Minibinder variants against a Brevibacillus 4'-phosphopantetheinyl transferase domain-containing protein

The binder covers a broad surface of loops and helices on its target, a 4'-phosphopantetheinyl transferase domain-containing protein from Brevibacillus. Aromatic and aliphatic side chains lie there among charged groups and exposed backbone. All structures and binding outcomes described here are computed predictions, and none comes from an experiment.

Target sequence, possibly one domain of the protein: MESSYDRWTVAITDSQDDSYRVYLSLFPTMGLSQASKEVHYLHPIERRYFDLLKFDRRIQSYLSGRMAAKQAISKCIREKRLESICIDQGIFQHPVVVHPRKGNYQVSITHCHKLAASIAHTDYMPMGIDLESIDERLESILESQMTDSEVLLANTVNFHYSGFLTVVWTVKEALSKVLRTGFTVPLQLFELKRMEEQNGYFVSQFVNFPQYEAISLLFKYEVCSIVYPKQMNLDIEPIKQLLGKAGL

Starting binder, 70 residues: MELLGLEERSDSKEEVENSDPKDVIEQLIRILEEFIKELEEAKGRPNSVQLVIIERIIAIILAINKYAKK

Computed backbone of the complex, before any changes:
């Protein structure tokens, strides 16, 4: 019998390496009533941190993000006891998987108002994911993270400006997760060289990090971007279908 | 990390921009030292793992150079 986690999880494969198999998982943002009852999947270290959280939005995103991450990792390491998996914080403020069978696996975690998403990946094929709501009120903030050349890229795509700015932002945030640079490295250093529209998604290249590539899925109210090594032959279609099923 | 949004990054960027460039460079150097240690510990791992760590080092060096020009 397939678990409820499997309907919200998709395999990520590389057509150039049949042995490469990791997972993307989603989890709907938990309501506060549900959140007060549903903490048994947290590792004891995570429960201690969770008990210190005071703000509703932070509580909801923490629980949903941990569930998404554990769903993705549990399939990679074949562990059904989610409470035995700890997603700790490393010295670069990145999530760190702690488990006897963790091997080379890592996770990237993101959330928007509707859901959390997590992509499992490996230390030799690092990936990052970022999911953000499109909000016209944030345009000046988003523009502050761009170069003049990047603003001109808006002319190469057929979408509204606020969506374009959100794509650029999510691509840079996803790369920062791959590079583990946190907030001290200004996002202008992750300058996009090019953005090309494909059938239903965008592909971006970087000026200073040409070994990585980004895909971006642009929905009515959200953008989801994934950064991955350029040599990986990523199959986007299962990812598109999963996010569409989640109501994006 | 996964809980940080646009507003939180904007607040952190403003804090960094108001800092003495010398203090920011010191913080970046400490981060650089940790990545160099990570690279040493990756000896014997596949080249692809070591290259990822080197890419992280390059990002920090680029940031140091940017602040040194201020």
């Amino acid at each position: 019998m397939e678990s409820s986690y499997d309907r919200w999880t998709v395999a990520i494969t590389d057509s150039q390496d049949d042995s490469y198999r990791v997972y993307l998982s989603l989890f709907p943002t938990m309501g506060l009533s549900q959140a007060s009852k549903e903490v048994h999947y947290l590792h004891p270290i995570e429960r201690r941190y969770f008990d210190l959280l005071k703000f509703d939005r932070r509580i909801q995103s923490y629980l949903s993000g941990r569930m998404a991450a554990k769903q993705a990792i549990s399939k990679c390491i074949r562990e059904k006891r989610l409470e035995s998996i700890c997603i700790d914080q490393g010295i670069f403020q990145h999530p760190v998987v702690v488990h006897p069978r963790k091997g080379n696996y890592q996770v990237s975690i993101t959330h928007c108002h509707k859901l959390a998403a997590s992509i499992a990946h490996t230390d030799y094929m690092p990936m990052g994911i970022d999911l953000e709501s499109i909000d016209e009120r944030l345009e000046s903030i988003l523009e502050s993270q761009m170069t003049d050349s990047e603003v001109l890229l808006a002319n190469t795509v057929n979408f509204h400006y606020s969506g374009f700015l959100t794509v650029v932002w999510t691509v840079k945030e996803a790369l920062s997760k791959v590079l583990r640079t946190g907030f001290t490295v200004p996002l202008q250093l992750f300058e996009l060289k090019r953005m090309e529209e494909q059938n239903g998604y965008f592909v971006s290249q970087f000026v200073n990090f040409p070994q990585y590539e980004a895909i971006s899925l642009l929905f009515k109210y959200e953008v989801c971007s994934i950064v991955y090594p350029k040599q990986m032959n990523l199959d986007i279609e299962p990812i598109k279908q999963l996010l569409g099923k989640a109501g994006l | 990390m996964e809980l940080l949004g646009l507003e939180e990054r904007s607040d952190s960027k403003e804090e960094v921009e108001n800092s003495d460039p010398k203090d920011v460079i010191e913080q970046l150097i400490r981060i650089l030292e940790e990545f160099i240690k990570e690279l040493e510990e990756a000896k014997g791992r596949p080249n692809s793992v070591q290259l990822v760590i080197i890419e992280r080092i390059i990002a920090i060096i680029l940031a140091i150079n940017k602040y040194a020009k201020k």

The binder has three helices. Helix 1 lies against target Trp169, Glu173 and Phe183, helix 2 crosses target Phe92 and Thr184, and helix 3 runs from target Tyr124 past Phe209 to Pro186. Each round changes the incumbent, the best binder so far, and is judged against it.

1. Glu55→Lys is predicted to weaken binding greatly. In helix 3, the glutamate rests against target Gln211 and Tyr212 and hydrogen-bonds to both. The lysine variant cannot be placed reliably on the target, so its contacts are unknown, but a positive charge may be unwelcome here. The starting design stays.

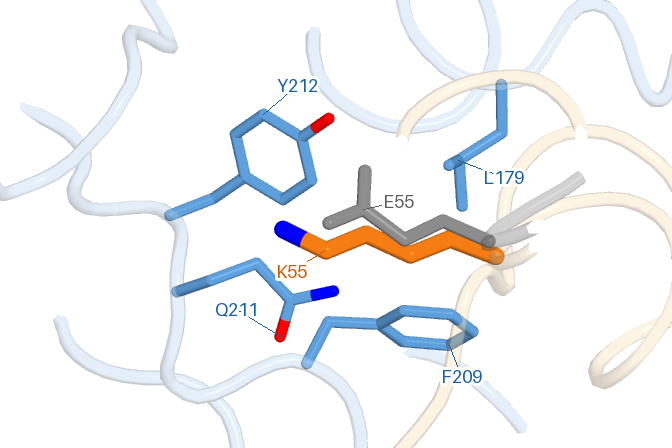
Glu55→Lys overlaid on the earlier pose, with the old side chain gray, the new one orange, and target Leu179, Phe209, Gln211 and Tyr212 blue. Here and below, any dashes link polar atoms that lie close in one sampled model; a bond that most other predictions lack is treated as absent in the text.

2. With Glu34→Met + Arg56→Glu, predicted affinity decreases sharply. Binder Glu34, in helix 2, touches target Ile91, while binder Arg56, in helix 3, hydrogen-bonds to the backbone of target Val178 and lies against Leu179 and Arg180. Glutamate might seem a better neighbor for that target arginine, yet the variant has no dependable binding position. Neither change can be blamed alone, and both are dropped.

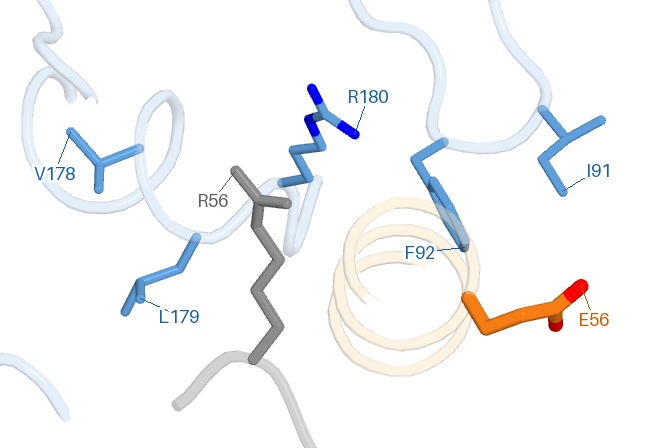
Arg56→Glu overlaid on the earlier pose, with target Val178, Leu179 and Arg180.

3. Arg45→His is predicted to destabilize the complex. From the loop before helix 3, arginine forms a salt bridge with target Asp123 and a hydrogen bond with target Asn104. Histidine, shorter and mostly uncharged, holds neither. The binder shifts, and its Arg9 also loses a salt bridge to target Glu173.

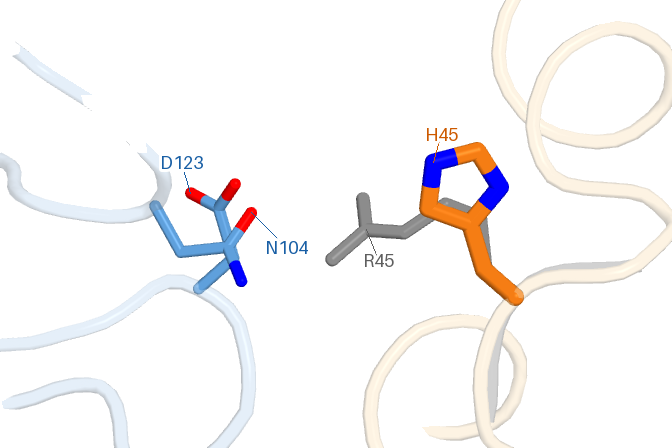
Arg45→His beside target Asn104 and Asp123.

4. Arg45→Val makes the design far less likely to bind, by the model. No trustworthy arrangement of the complex emerges. A small hydrocarbon side chain cannot replace the polar links to target Asn104 and Asp123, which plausibly contributes. Arginine stays.

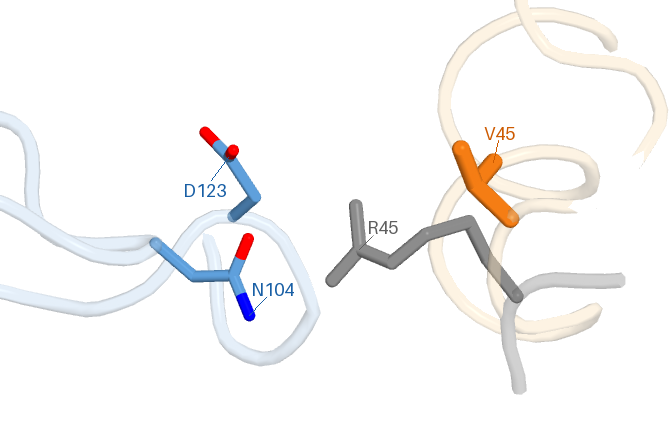
Arg45→Val with target Asn104 and Asp123.

5. Ile58→Lys is predicted to strengthen binding. Isoleucine at this helix 3 position has no lasting contact with the target. Lysine lies along target Phe209 and hydrogen-bonds to the backbone of Asn208, apparently putting both its long carbon chain and its amino group to use. This variant becomes the incumbent.

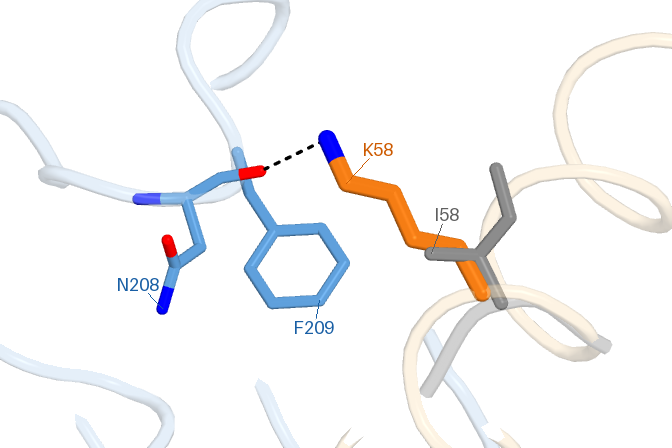
Ile58→Lys near target Asn208 and Phe209.

6. With Lys66→Tyr, predicted affinity increases. Near the end of helix 3, lysine touches target Pro186, whereas tyrosine covers both Pro186 and Leu189. A broad ring probably suits this nonpolar patch better. Binder Met1 also gains a backbone hydrogen bond to target Gln93, and the change is carried forward.

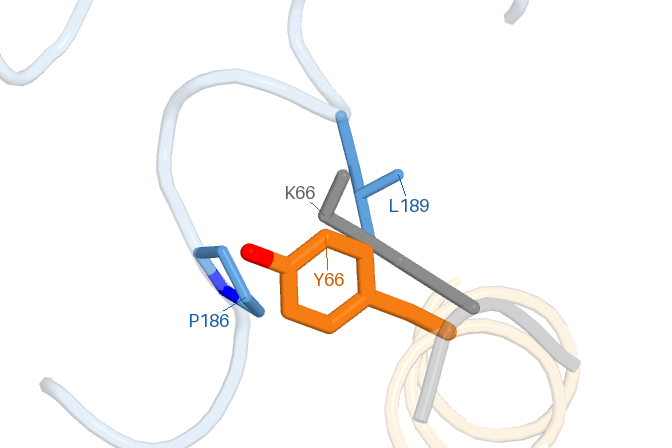
Lys66→Tyr beside target Pro186 and Leu189.

7. Phe35→Ile leaves predicted affinity about the same. Either side chain reaches from helix 2 to target Phe92, suggesting that this contact needs no second aromatic ring. Binder Arg56 gains a hydrogen bond to the backbone of target Leu179, while binder Met1 loses its bond. The incumbent stands.

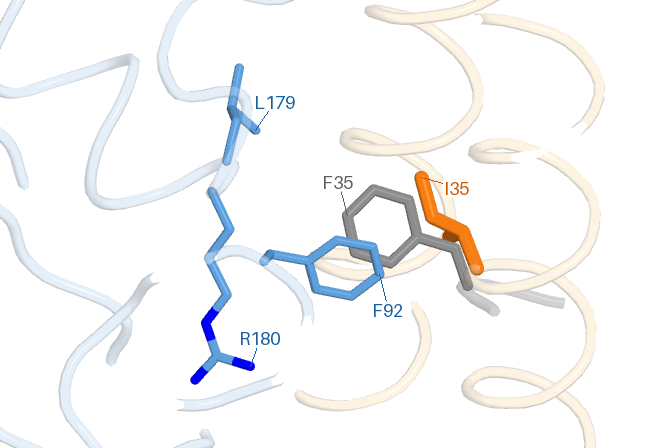
Phe35→Ile with target Phe92, Leu179 and Arg180.

8. Leu51→Gly has little effect on the predicted stability of the complex. This helix 3 leucine only grazes target Gln211, and glycine makes no persistent contact, so there seems to be little interface to lose. Leucine is retained.

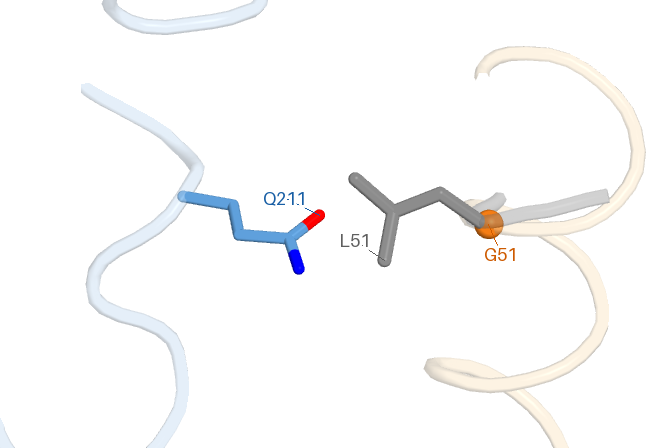
Leu51→Gly near target Gln211.

9. Leu4→Ser + Glu55→Asn gives a design about as likely to bind, by the model. Binder position 4, in the opening loop, has no stable contact before or after. Asparagine at 55 hydrogen-bonds to target Tyr212 in place of Gln211 and sits against Phe209 and Tyr212, perhaps an even exchange. Neither change is kept.

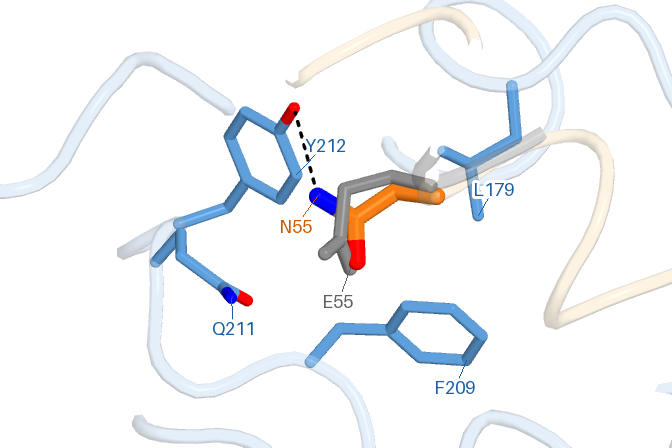
Glu55→Asn among target Leu179, Phe209, Gln211 and Tyr212.

10. Glu55→Ile is predicted neither to strengthen nor to weaken binding appreciably. Isoleucine gives up the hydrogen bond to target Gln211 but fits against Phe209, Gln211 and Tyr212. The binder moves, and its Lys58 comes off target Phe209. Glutamate stays, although its negative charge appears dispensable.

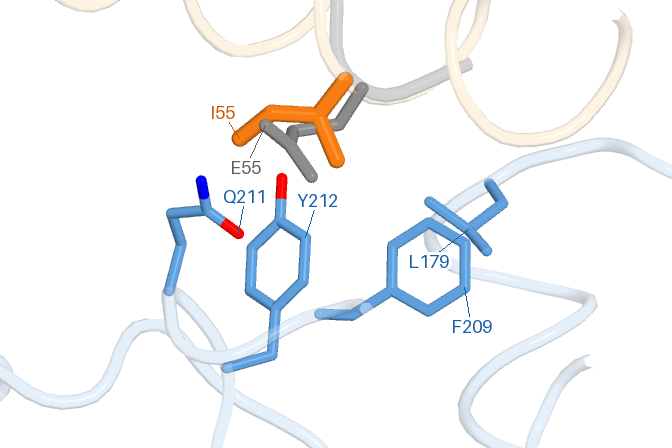
Glu55→Ile among target Leu179, Phe209, Gln211 and Tyr212.

11. After Phe35→Arg, predicted affinity is essentially unchanged. Arginine preserves the contact with target Phe92 and adds hydrogen bonds to the backbone of Leu179 and Arg180. The cost of taking a charged group out of water may offset them, as may contacts lost at binder Met1 and Ser48. The change is not adopted.

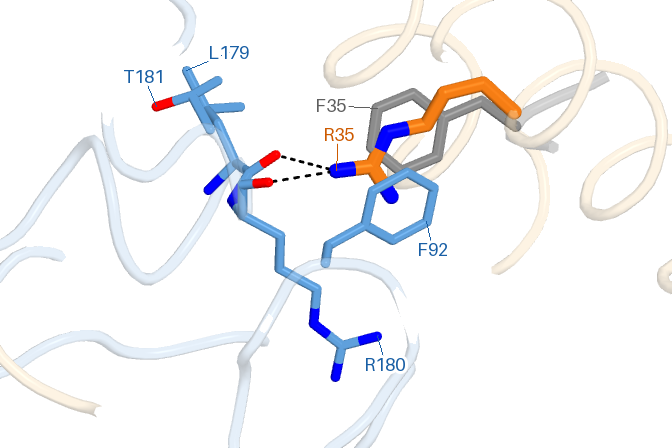
Phe35→Arg with target Phe92, Leu179, Arg180 and Thr181.

12. Ile31→Lys + Glu34→Gly leaves the complex about as stable in the prediction. In helix 2, isoleucine contacts target Phe92 and Thr184; lysine keeps Phe92 and hydrogen-bonds to Thr184 and the Thr181 backbone. Glycine gives up most of the glutamate's contact with target Ile91 and Phe92. The binder repositions and helix 1 trades some contacts, so gains and losses may cancel. The incumbent remains.

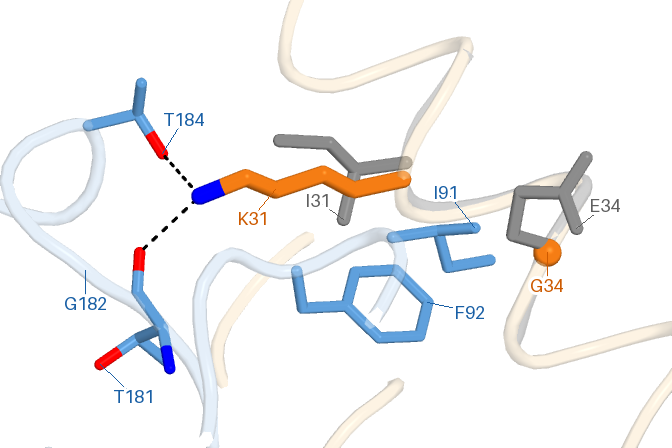
Ile31→Lys + Glu34→Gly with target Ile91, Phe92, Thr181 and Thr184.

13. Arg45→Tyr is predicted to weaken binding. The salt bridge to target Asp123 disappears, tyrosine finds no lasting partner, and the binder shifts. Together with histidine and valine, this suggests that the site favors a long, positively charged side chain, and arginine stays.

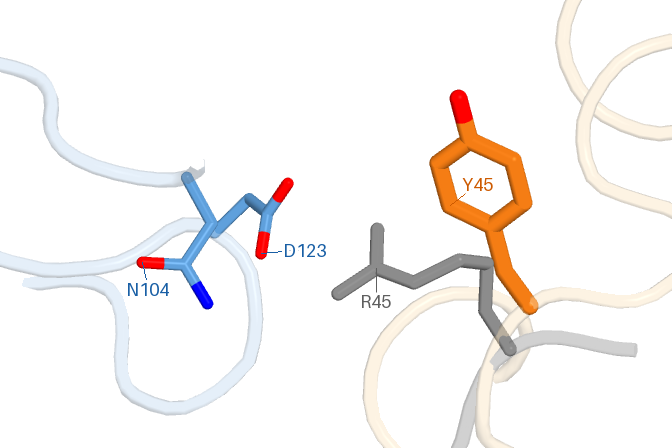
Arg45→Tyr beside target Asn104 and Asp123.

14. Lys13→Tyr + Ile31→Met is predicted to stabilize the complex greatly. In helix 1, lysine hydrogen-bonds to the backbone of target Ser144. Tyrosine instead settles among target Trp169, Glu173, Phe183 and Leu187 and hydrogen-bonds to Glu173, a setting that seems to suit a ring with a polar tip. Methionine keeps the contacts with target Phe92 and Thr184 and adds Thr181, and the binder's first three residues also gain contacts. This round cannot divide the credit, and both changes enter the incumbent.

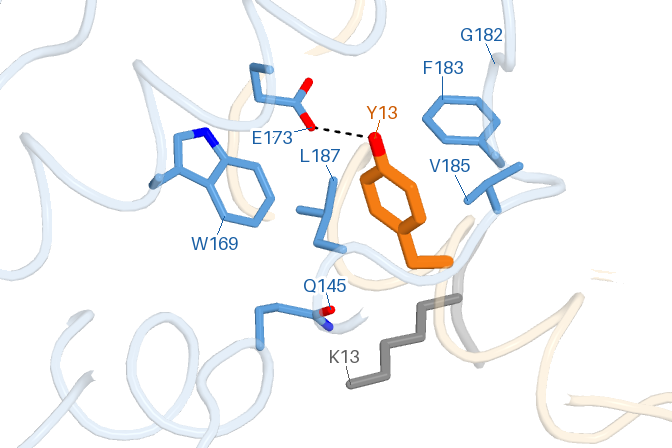
Lys13→Tyr among target Trp169, Glu173, Phe183 and Leu187.

15. With Arg9→Met, predicted affinity holds level. Methionine maintains this helix 1 position's packing against target Trp169 and Phe183 but loses the salt bridge to Glu173. That bridge seems expendable, possibly because binder Tyr13 also engages the glutamate. Arginine is retained.

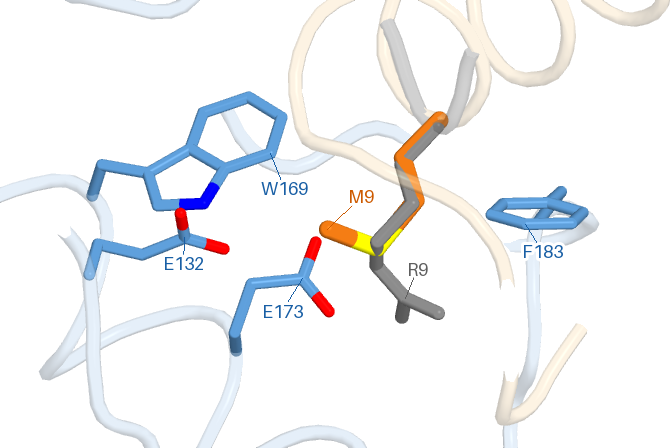
Arg9→Met with target Glu132, Trp169, Glu173 and Phe183.

16. Glu55→Gln makes little difference to predicted binding. Both side chains lie against target Phe209, Gln211 and Tyr212, and their similar shapes again suggest that the negative charge is unnecessary. The incumbent stands.

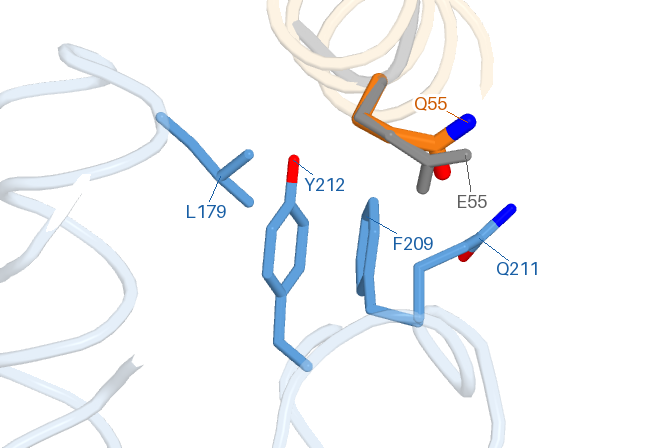
Glu55→Gln among target Leu179, Phe209, Gln211 and Tyr212.

17. Tyr13→Val makes the design less likely to bind, by the model. Valine reaches only target Phe183, losing Trp169, Leu187 and the hydrogen bond to Glu173. Since binder Met31 is still present, this supports a contribution from the tyrosine itself, which stays.

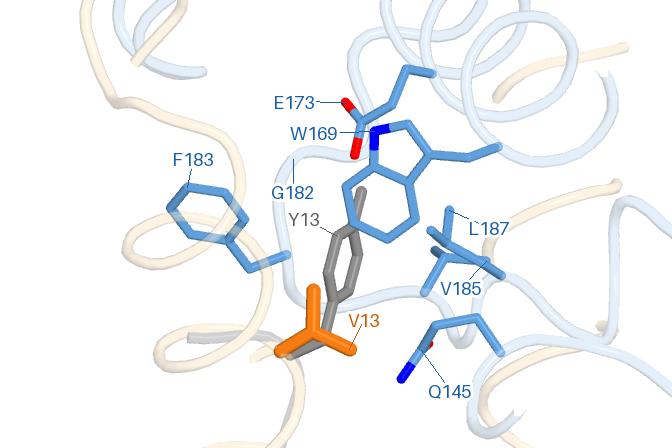
Tyr13→Val with target Trp169, Glu173, Phe183 and Leu187.

18. Tyr13→Arg leaves predicted affinity roughly where it is. Arginine loses target Trp169 but keeps Phe183 and Leu187, forms a salt bridge with Glu173, and hydrogen-bonds to the backbone of Gly182 and Val185. Its flat, polar end apparently substitutes for the ring in a way the original lysine does not. Tyrosine is kept.

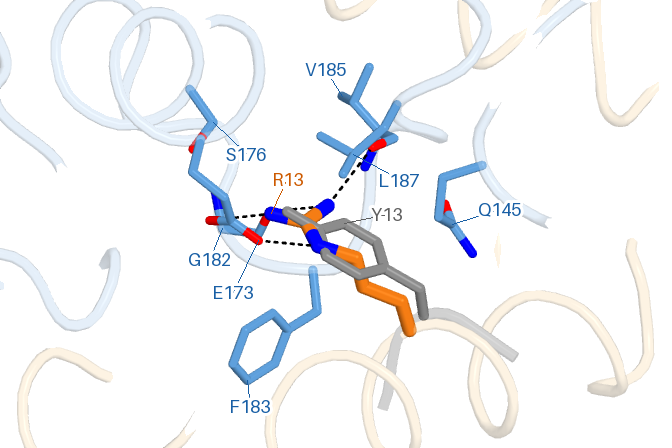
Tyr13→Arg with target Glu173, Gly182, Phe183, Val185 and Leu187.

The best design overall is the incumbent from round 14. It carries Lys13→Tyr + Ile31→Met + Ile58→Lys + Lys66→Tyr and is predicted to bind far more strongly than the start.

Final binder: MELLGLEERSDSYEEVENSDPKDVIEQLIRMLEEFIKELEEAKGRPNSVQLVIIERIKAIILAINYYAKK

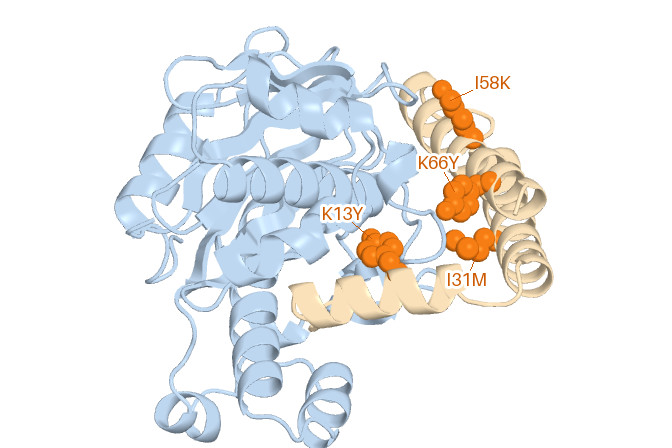
The whole final complex, with the target pale blue, the binder pale orange, and side chains that differ from the start as orange spheres.

The predictions favor a binder anchored at several separate sites. At binder position 13, they favor a large side chain, tyrosine or arginine, that rests on target Phe183 and Leu187 while bonding to Glu173. At binder position 45, they favor arginine facing target Asp123. Along helix 3, they favor lysine at 58, reaching target Asn208 and Phe209, and tyrosine at 66, covering target Pro186 and Leu189. Binder Met31 fits against target Phe92, Thr181 and Thr184, though its separate contribution is untested.

Binder positions 9, 35 and 51 tolerate the replacements tried, and position 55 accepts glutamate or the neutral asparagine, glutamine and isoleucine. Extra hydrogen bonds alone do not assure higher predicted affinity. The predictions disfavor lysine at 55, a short side chain such as valine at 13, any tested replacement of binder Arg45, and the combination Glu34→Met + Arg56→Glu.